# Mutations in a nanobody designed against a Nudix hydrolase domain

The starting design was a 113-residue nanobody (VHH) modelled against a Nudix hydrolase domain-containing protein from Hyphomicrobiales. All structures and binding effects described here were computed; none was measured.

Target sequence: MVTSPPIIHGVSVICREHGRFLLVERGREPWKGWLAFPGGGRDAGETPQQAARRELLEETGLTAETLKHFATVDLSKDNGGTYAASYYLAVFRAHGVTGEARAADDAAAIVWLDLDEMAASQVTQSTLIVAREVARFEDGGAR

Starting nanobody: DVQLVESGGGLVQPGGSLRLSCAASESTISNYNMAWYRQGPGEQRELVAVISNDGIIIYADSVKGRFTISRDNAKNMVYLLMSNLRPEDTAVYYCNRRGGDPWGQGTQVTVSS

Here is the predicted structure of the unmutated complex.
Amino acid sequence: MVTSPPIIHGVSVICREHGRFLLVERGREPWKGWLAFPGGGRDAGETPQQAARRELLEETGLTAETLKHFATVDLSKDNGGTYAASYYLAVFRAHGVTGEARAADDAAAIVWLDLDEMAASQVTQSTLIVAREVARFEDGGAR
Amino acid sequence: DVQLVESGGGLVQPGGSLRLSCAASESTISNYNMAWYRQGPGEQRELVAVISNDGIIIYADSVKGRFTISRDNAKNMVYLLMSNLRPEDTAVYYCNRRGGDPWGQGTQVTVSS
Repeated sequence: MVTSPPIIHGVSVICREHGRFLLVERGREPWKGWLAFPGGGRDAGETPQQAARRELLEETGLTAETLKHFATVDLSKDNGGTYAASYYLAVFRAHGVTGEARAADDAAAIVWLDLDEMAASQVTQSTLIVAREVARFEDGGAR
Repeated sequence: DVQLVESGGGLVQPGGSLRLSCAASESTISNYNMAWYRQGPGEQRELVAVISNDGIIIYADSVKGRFTISRDNAKNMVYLLMSNLRPEDTAVYYCNRRGGDPWGQGTQVTVSS
């Protein structure tokens, strides 16, 4: 066997309630100061799902019963961001979310925005694209 | 108004490959996010892949690692390279400019022995 799957470098977690997405202000480059989904890089030895649970808890205080992998984002050519090489982001949809969201650790702020508010805000392009596809998926009756 | 014409579909055996093309006319695609969607028999149209004007690429989980989306703005083209095809990939494939343009007729991909 000489093939291998792409290495997932980071994760994002989508919490969506009443048409609003949970976003955090990025505390690190690239895109420092911009709004994005909770998330971050994988630690050594973590699966992407383990990283997603950890980042959600660390940045927001929230936990989720399940995390369903929705899509993989290739950020290698993000013209507005500065990624050193190939960067693949696994995006999870959260279900059974519990806790009270609050900014913690490296997150500067937490907000809940709908798509129109996101489009009018300083939200990273990858975040807005993913949010629109999640809304289309969920509002089309998918679970 | 942009006109989008999909082509390159056909009958292929499992494990095979196909390359779909989306030719745009009447309007340029260079400033738009472009996407491929698919619709199987009796199913809702679902996302396959997105390629942004800035080079961000998104793949649905069901196709990651098997499909590659690309674009050629100079030729006003979008492509979908499909490899390691499976019977569940059988569908009509549509490209769309993600500004709400009308859907084209699509191109049929059938994966069957």

Residues are numbered sequentially along each chain, without an antibody scheme. The binder's CDR2 lay along a target strand, with Ile57 and Tyr59 making backbone hydrogen bonds to target Asp74 and Thr72. Binder Ile56 and Ile58 reached the neighbouring helix, and Tyr37, Leu47, Val50 and Arg98 gathered around target Glu133. Framework Asp61 and Lys64 hydrogen-bonded to target His69.

## N31G+G99A

Neither Asn31 in CDR1 nor Gly99 in CDR3 made steady target contact. Bearing both mutations, the binder was predicted to bind more strongly, and it became the parent.

Gly31 remained without steady contact, while Ala99 grazed target Arg136. Binder Asn33 and Tyr37 gained packing against target Ile129 and Glu133, respectively. Binder Arg98 lost its salt bridge to target Glu133 but also its proximity to the like-charged Arg136. Reduced repulsion may have helped, although neither mutation was tested alone.

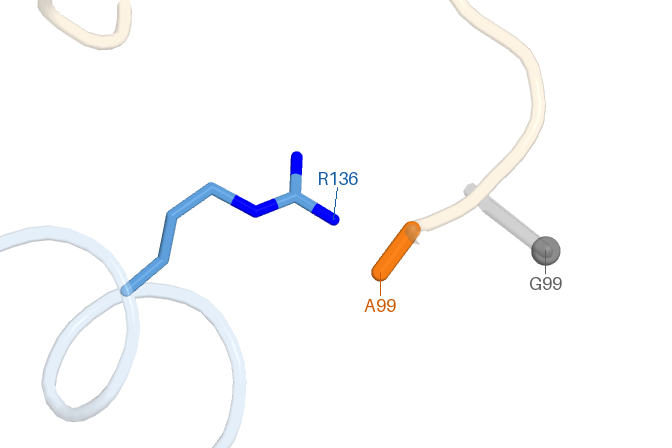
G99A beside target Arg136, with the old binder overlaid on the new pose (old side chain gray, new orange, target blue). Each close-up shows one of several predicted models, with close polar atoms joined by dashes; the text counts only contacts that most of the models share.

## I56R

Ile56 in CDR2 rested against target Asp78, Gln125 and Ser126. The computed verdict on arginine was that it strongly destabilized binding.

The mutant could not be placed reliably. A long, charged side chain may fit this site poorly, despite the nearby aspartate.

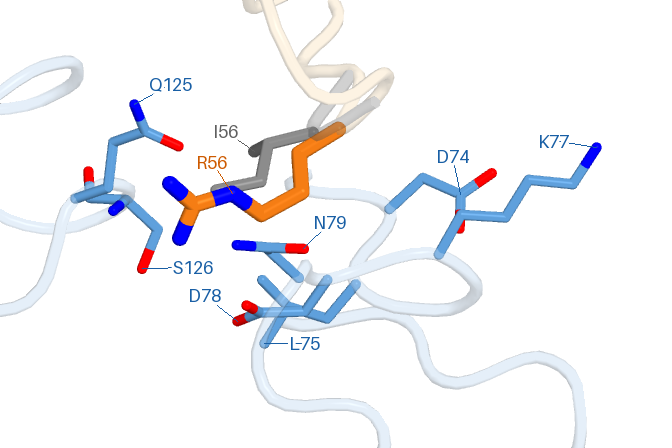
I56R overlaid on the parent's pose, near target Asp78, Gln125 and Ser126.

## N33I+R98Y

Asn33 in CDR1 contacted target Ile129, and Arg98 in CDR3 brushed target Arg136. Following these mutations, predicted binding was greatly reduced.

No dependable pose emerged, so the loss could not be traced to either residue.

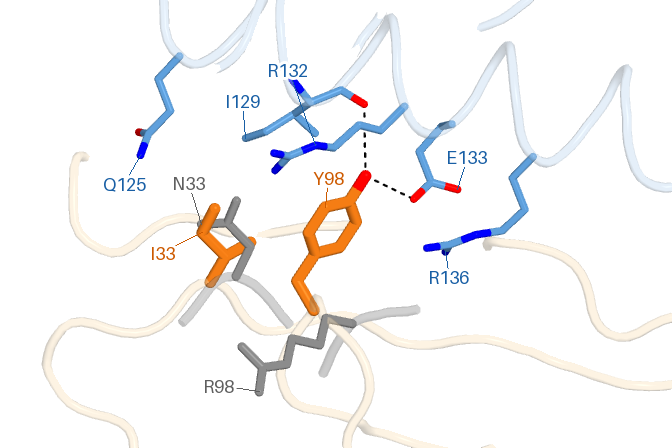
N33I and R98Y near target Ile129, Glu133 and Arg136.

## V50Y+I58L+A99F

In CDR2, Val50 lay against target Glu133, and Ile58 against target Val73 and Ile129; Ala99 in CDR3 grazed target Arg136. As long as it carried these mutations, the binder was expected to fall far short of the parent.

Its placement was uncertain. The added aromatic rings may have crowded the helix, but their effects were not separated from that of I58L.

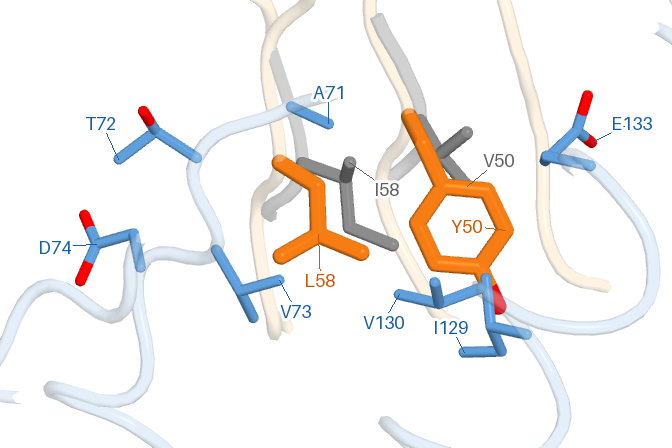
V50Y and I58L overlaid on the parent's pose, near target Val73, Ile129 and Glu133.

## I57L

Ile57 in CDR2 shared a backbone hydrogen bond with target Asp74. The I57L mutant was predicted to bind better and became the parent.

Leucine kept that bond and added packing against Asp74. Moving the side-chain branch away from the backbone probably allowed a closer fit along the strand.

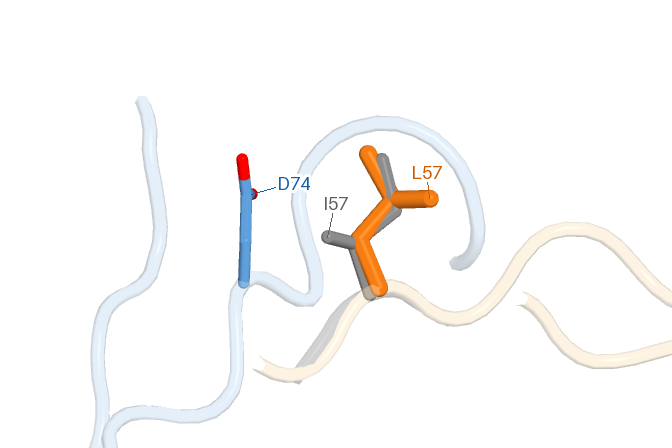
I57L beside target Asp74.

## I56L

Binder Ile56 contacted target Asp78, Gln125 and Ser126. With leucine in its place, the modelled binder appeared to match the parent, which was retained.

Leu56 met target Val73 and Ser126. At target Gln125, binder Ser52 gained a hydrogen bond while Asp54 lost packing, suggesting a roughly even exchange.

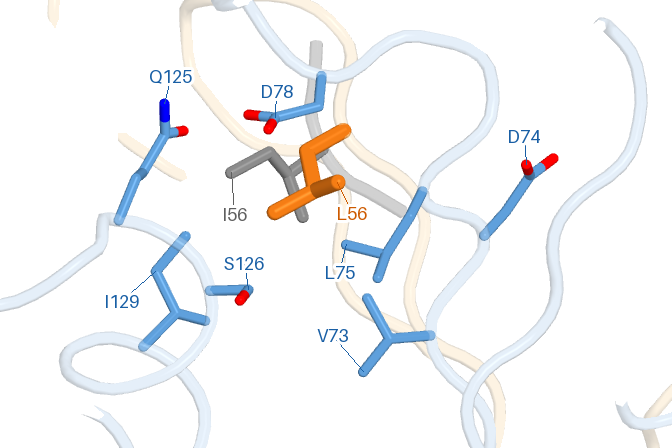
I56L among target Val73, Asp78, Gln125 and Ser126.

## I58L+A99G

Binder Ile58 sat against target Val73 and Ile129, and Ala99 lightly touched target Arg136. Bearing these mutations, the binder was predicted to bind less strongly.

Leu58 contacted target Ala71, Val73 and Val130 but left Ile129; Gly99 still grazed Arg136. Binder Tyr37 and Leu47 lost packing against target Glu133 and Phe70, respectively. Either mutation may have loosened the framework's fit.

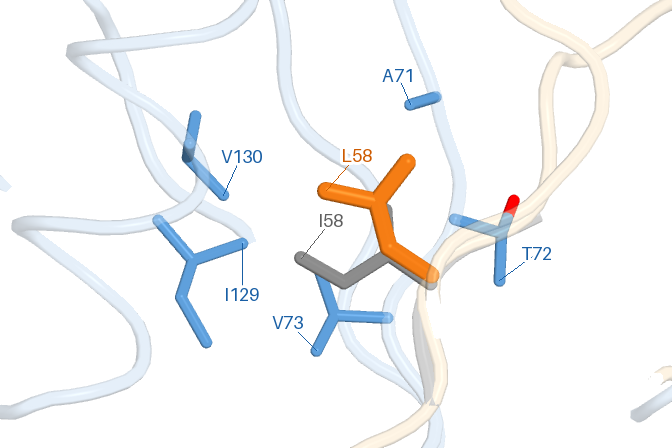
I58L among target Ala71, Val73, Ile129 and Val130.

## L57H+A99W

Binder Leu57 engaged target Asp74 through packing and a backbone bond, while Ala99 just reached target Arg136. The predicted effect of this pair was strongly destabilizing for binding.

No reliable complex was obtained. Loss of the leucine packing and the bulk of tryptophan were both plausible causes.

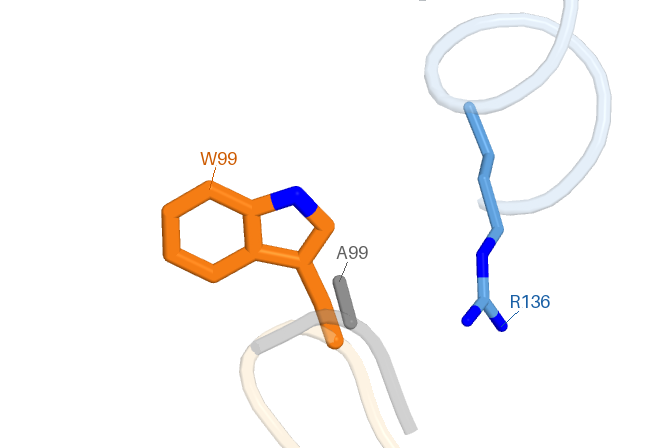
A99W overlaid on the parent's pose, beside target Arg136.

## G55Y

Gly55 in CDR2 made marginal contact with target Lys77. Following G55Y, predicted binding was essentially unaltered, and the parent was kept.

Tyr55 likewise only skimmed Lys77, suggesting that its ring found little to engage. Binder Ser52 gained a hydrogen bond to target Gln125 without evident benefit.

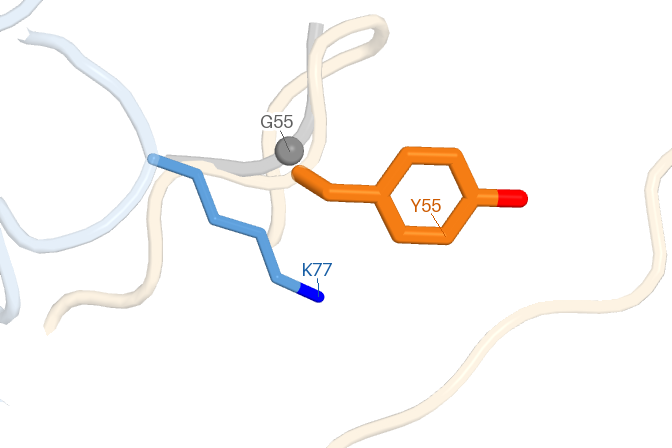
G55Y beside target Lys77.

## N33K+I56L

Binder Asn33 lay against target Ile129, and Ile56 against target Asp78, Gln125 and Ser126. As long as both mutations were included, the binder was expected to underperform the parent by a wide margin.

The pose was unresolved. Because I56L alone had been neutral, Lys33 was the likely cause, perhaps by placing a charge beside hydrophobic Ile129.

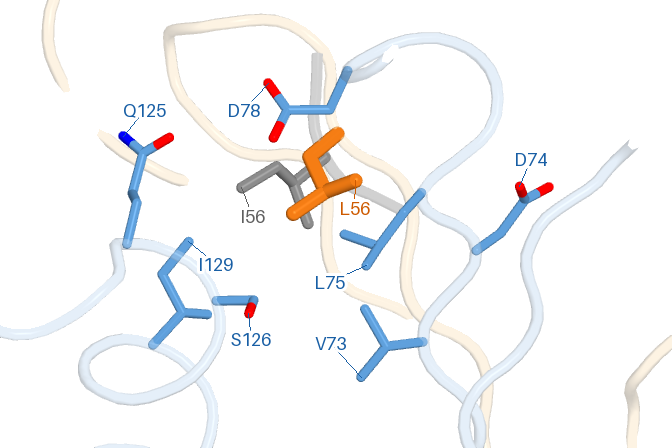
I56L overlaid on the parent's pose, near target Val73, Asp78 and Ser126.

## G55A+I56W

Binder Gly55 brushed target Lys77, while Ile56 occupied the site at target Asp78, Gln125 and Ser126. The double mutant was predicted to bind far worse.

It had no trustworthy pose. Since position 55 had tolerated tyrosine, an oversized Trp56 seemed the likelier explanation.

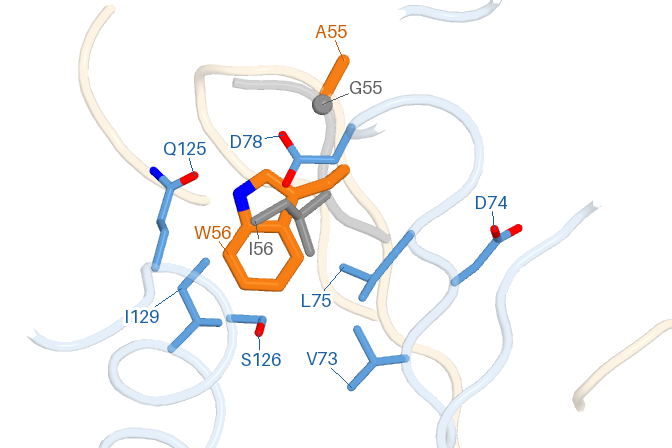
G55A and I56W overlaid on the parent's pose, near target Asp78, Gln125 and Ser126.

## D54N+I56L+R98S

Asp54 in CDR2 packed against and hydrogen-bonded to target Gln125. Binder Ile56 contacted target Asp78, Gln125 and Ser126, and Arg98 grazed target Arg136. With these mutations in place, the modelled binder appeared to outbind the parent by far and replaced it.

Target Gln125 kept its hydrogen bond to position 54 and gained one to binder Asn53. Leu56 added target Val73 and Leu75 to the isoleucine's contacts. Ser98 hydrogen-bonded to target Glu133, and the Ala99 backbone to target Glu133 and Arg136. Removing the large, positive arginine may have let CDR3 approach the helix. I56L alone had been neutral, so the gain presumably required one or both of the other mutations.

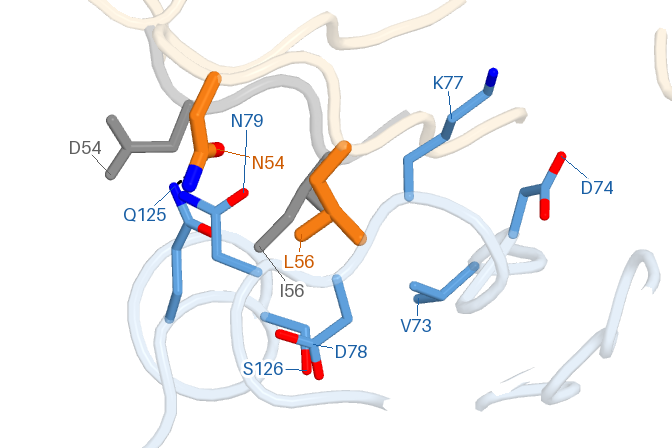
D54N and I56L near target Val73, Asp78, Gln125 and Ser126.

## I58L+D101G

Binder Ile58 spanned target Val73 and Ile129, while Asp101 in CDR3 lightly touched target Arg136. Bearing both mutations, the binder was predicted to bind much less strongly.

Leu58 met target Ala71 and Val73 but again left Ile129, and binder Leu56 lost target Leu75. Gly101 still grazed Arg136. Altered packing, loss of a negative charge near that arginine, or both may have been responsible.

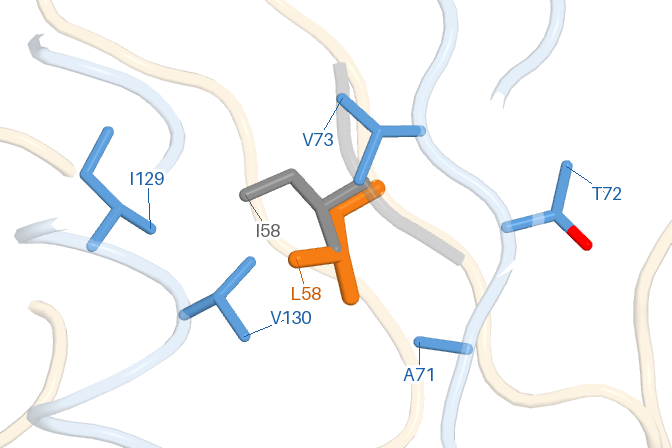
I58L near target Ala71, Val73 and Ile129.

## L56I+L57P+A99E

Binder Leu56 contacted target Val73, Leu75, Asp78, Gln125 and Ser126. Backbone bonds joined Leu57 to target Asp74, and Ala99 to target Glu133 and Arg136. The computed verdict was roughly neutral for binding, and the parent was retained.

Ile56 kept only Asp78, Glu99 merely brushed Arg136, and binder Ser98 and Gln44 lost their hydrogen bonds to the target. Pro57 preserved the strand bond, presumably through its carbonyl, and packed against target Asp74 and Lys77. This packing may have offset the losses, together with new contacts from binder Ile58 and Lys64 to target Val130 and His69.

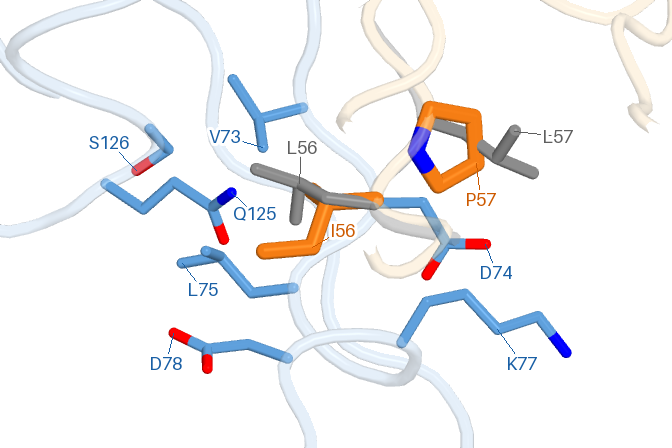
L56I and L57P near target Asp74, Lys77 and Asp78.

## V50H

Val50 in CDR2 rested against target Ile129 and Glu133. Following V50H, predicted binding was sharply reduced.

His50 retained the Ile129 contact and hydrogen-bonded to Glu133, and binder Glu46 gained packing against target Phe137. However, binder Asn33, Asn53 and Ala99 lost interactions with target Ile129, Gln125 and Glu133, respectively. The larger ring probably displaced its neighbours at a cost that the new bond did not repay.

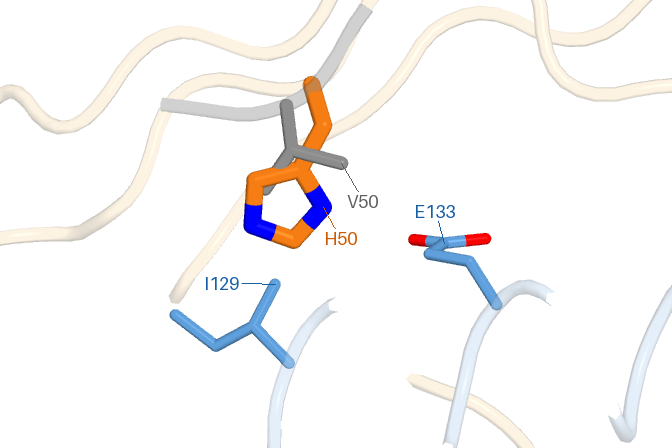
V50H beside target Ile129 and Glu133.

## N31G+D54N+I56L+I57L+R98S+G99A

The best design carried these six mutations. It had a confidently modelled interface and was predicted to bind far better than the starting nanobody.

Final sequence: DVQLVESGGGLVQPGGSLRLSCAASESTISGYNMAWYRQGPGEQRELVAVISNNGLLIYADSVKGRFTISRDNAKNMVYLLMSNLRPEDTAVYYCNRSAGDPWGQGTQVTVSS

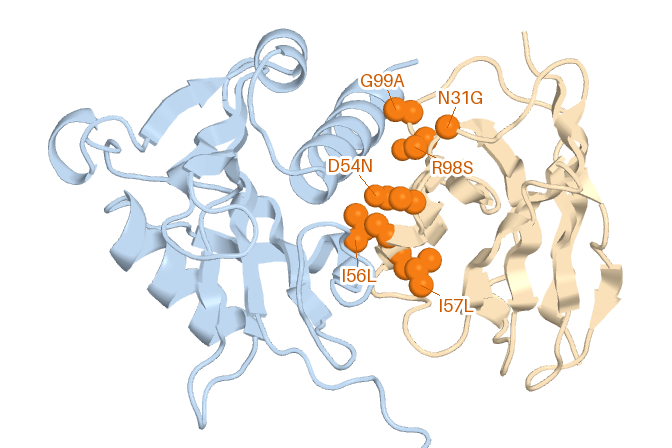
The final complex, with the target pale blue, the binder pale orange and side chains differing from the start as orange spheres.

The predictions favored a binder whose backbone at positions 57 and 59 paired with the target strand, supported by framework Tyr37, Leu47 and Asp61. Aliphatic side chains suited CDR2: valine at 50, leucine or isoleucine at 56, leucine at 57 (with proline tolerated in one combination) and isoleucine at 58. The favored polar arrangement placed binder Ser52, Asn53 and Asn54 at target Gln125, and the small Ser98, Ala99 and Gly100 along target Glu133 and Arg136.

The predictions disfavored histidine at binder position 50, arginine at 56 and, by inference, lysine at 33. Tyrosine at 50, tryptophan at 56, isoleucine at 33, leucine at 58 and aromatics at 98 or 99 also looked best avoided, although they were tested only alongside other mutations.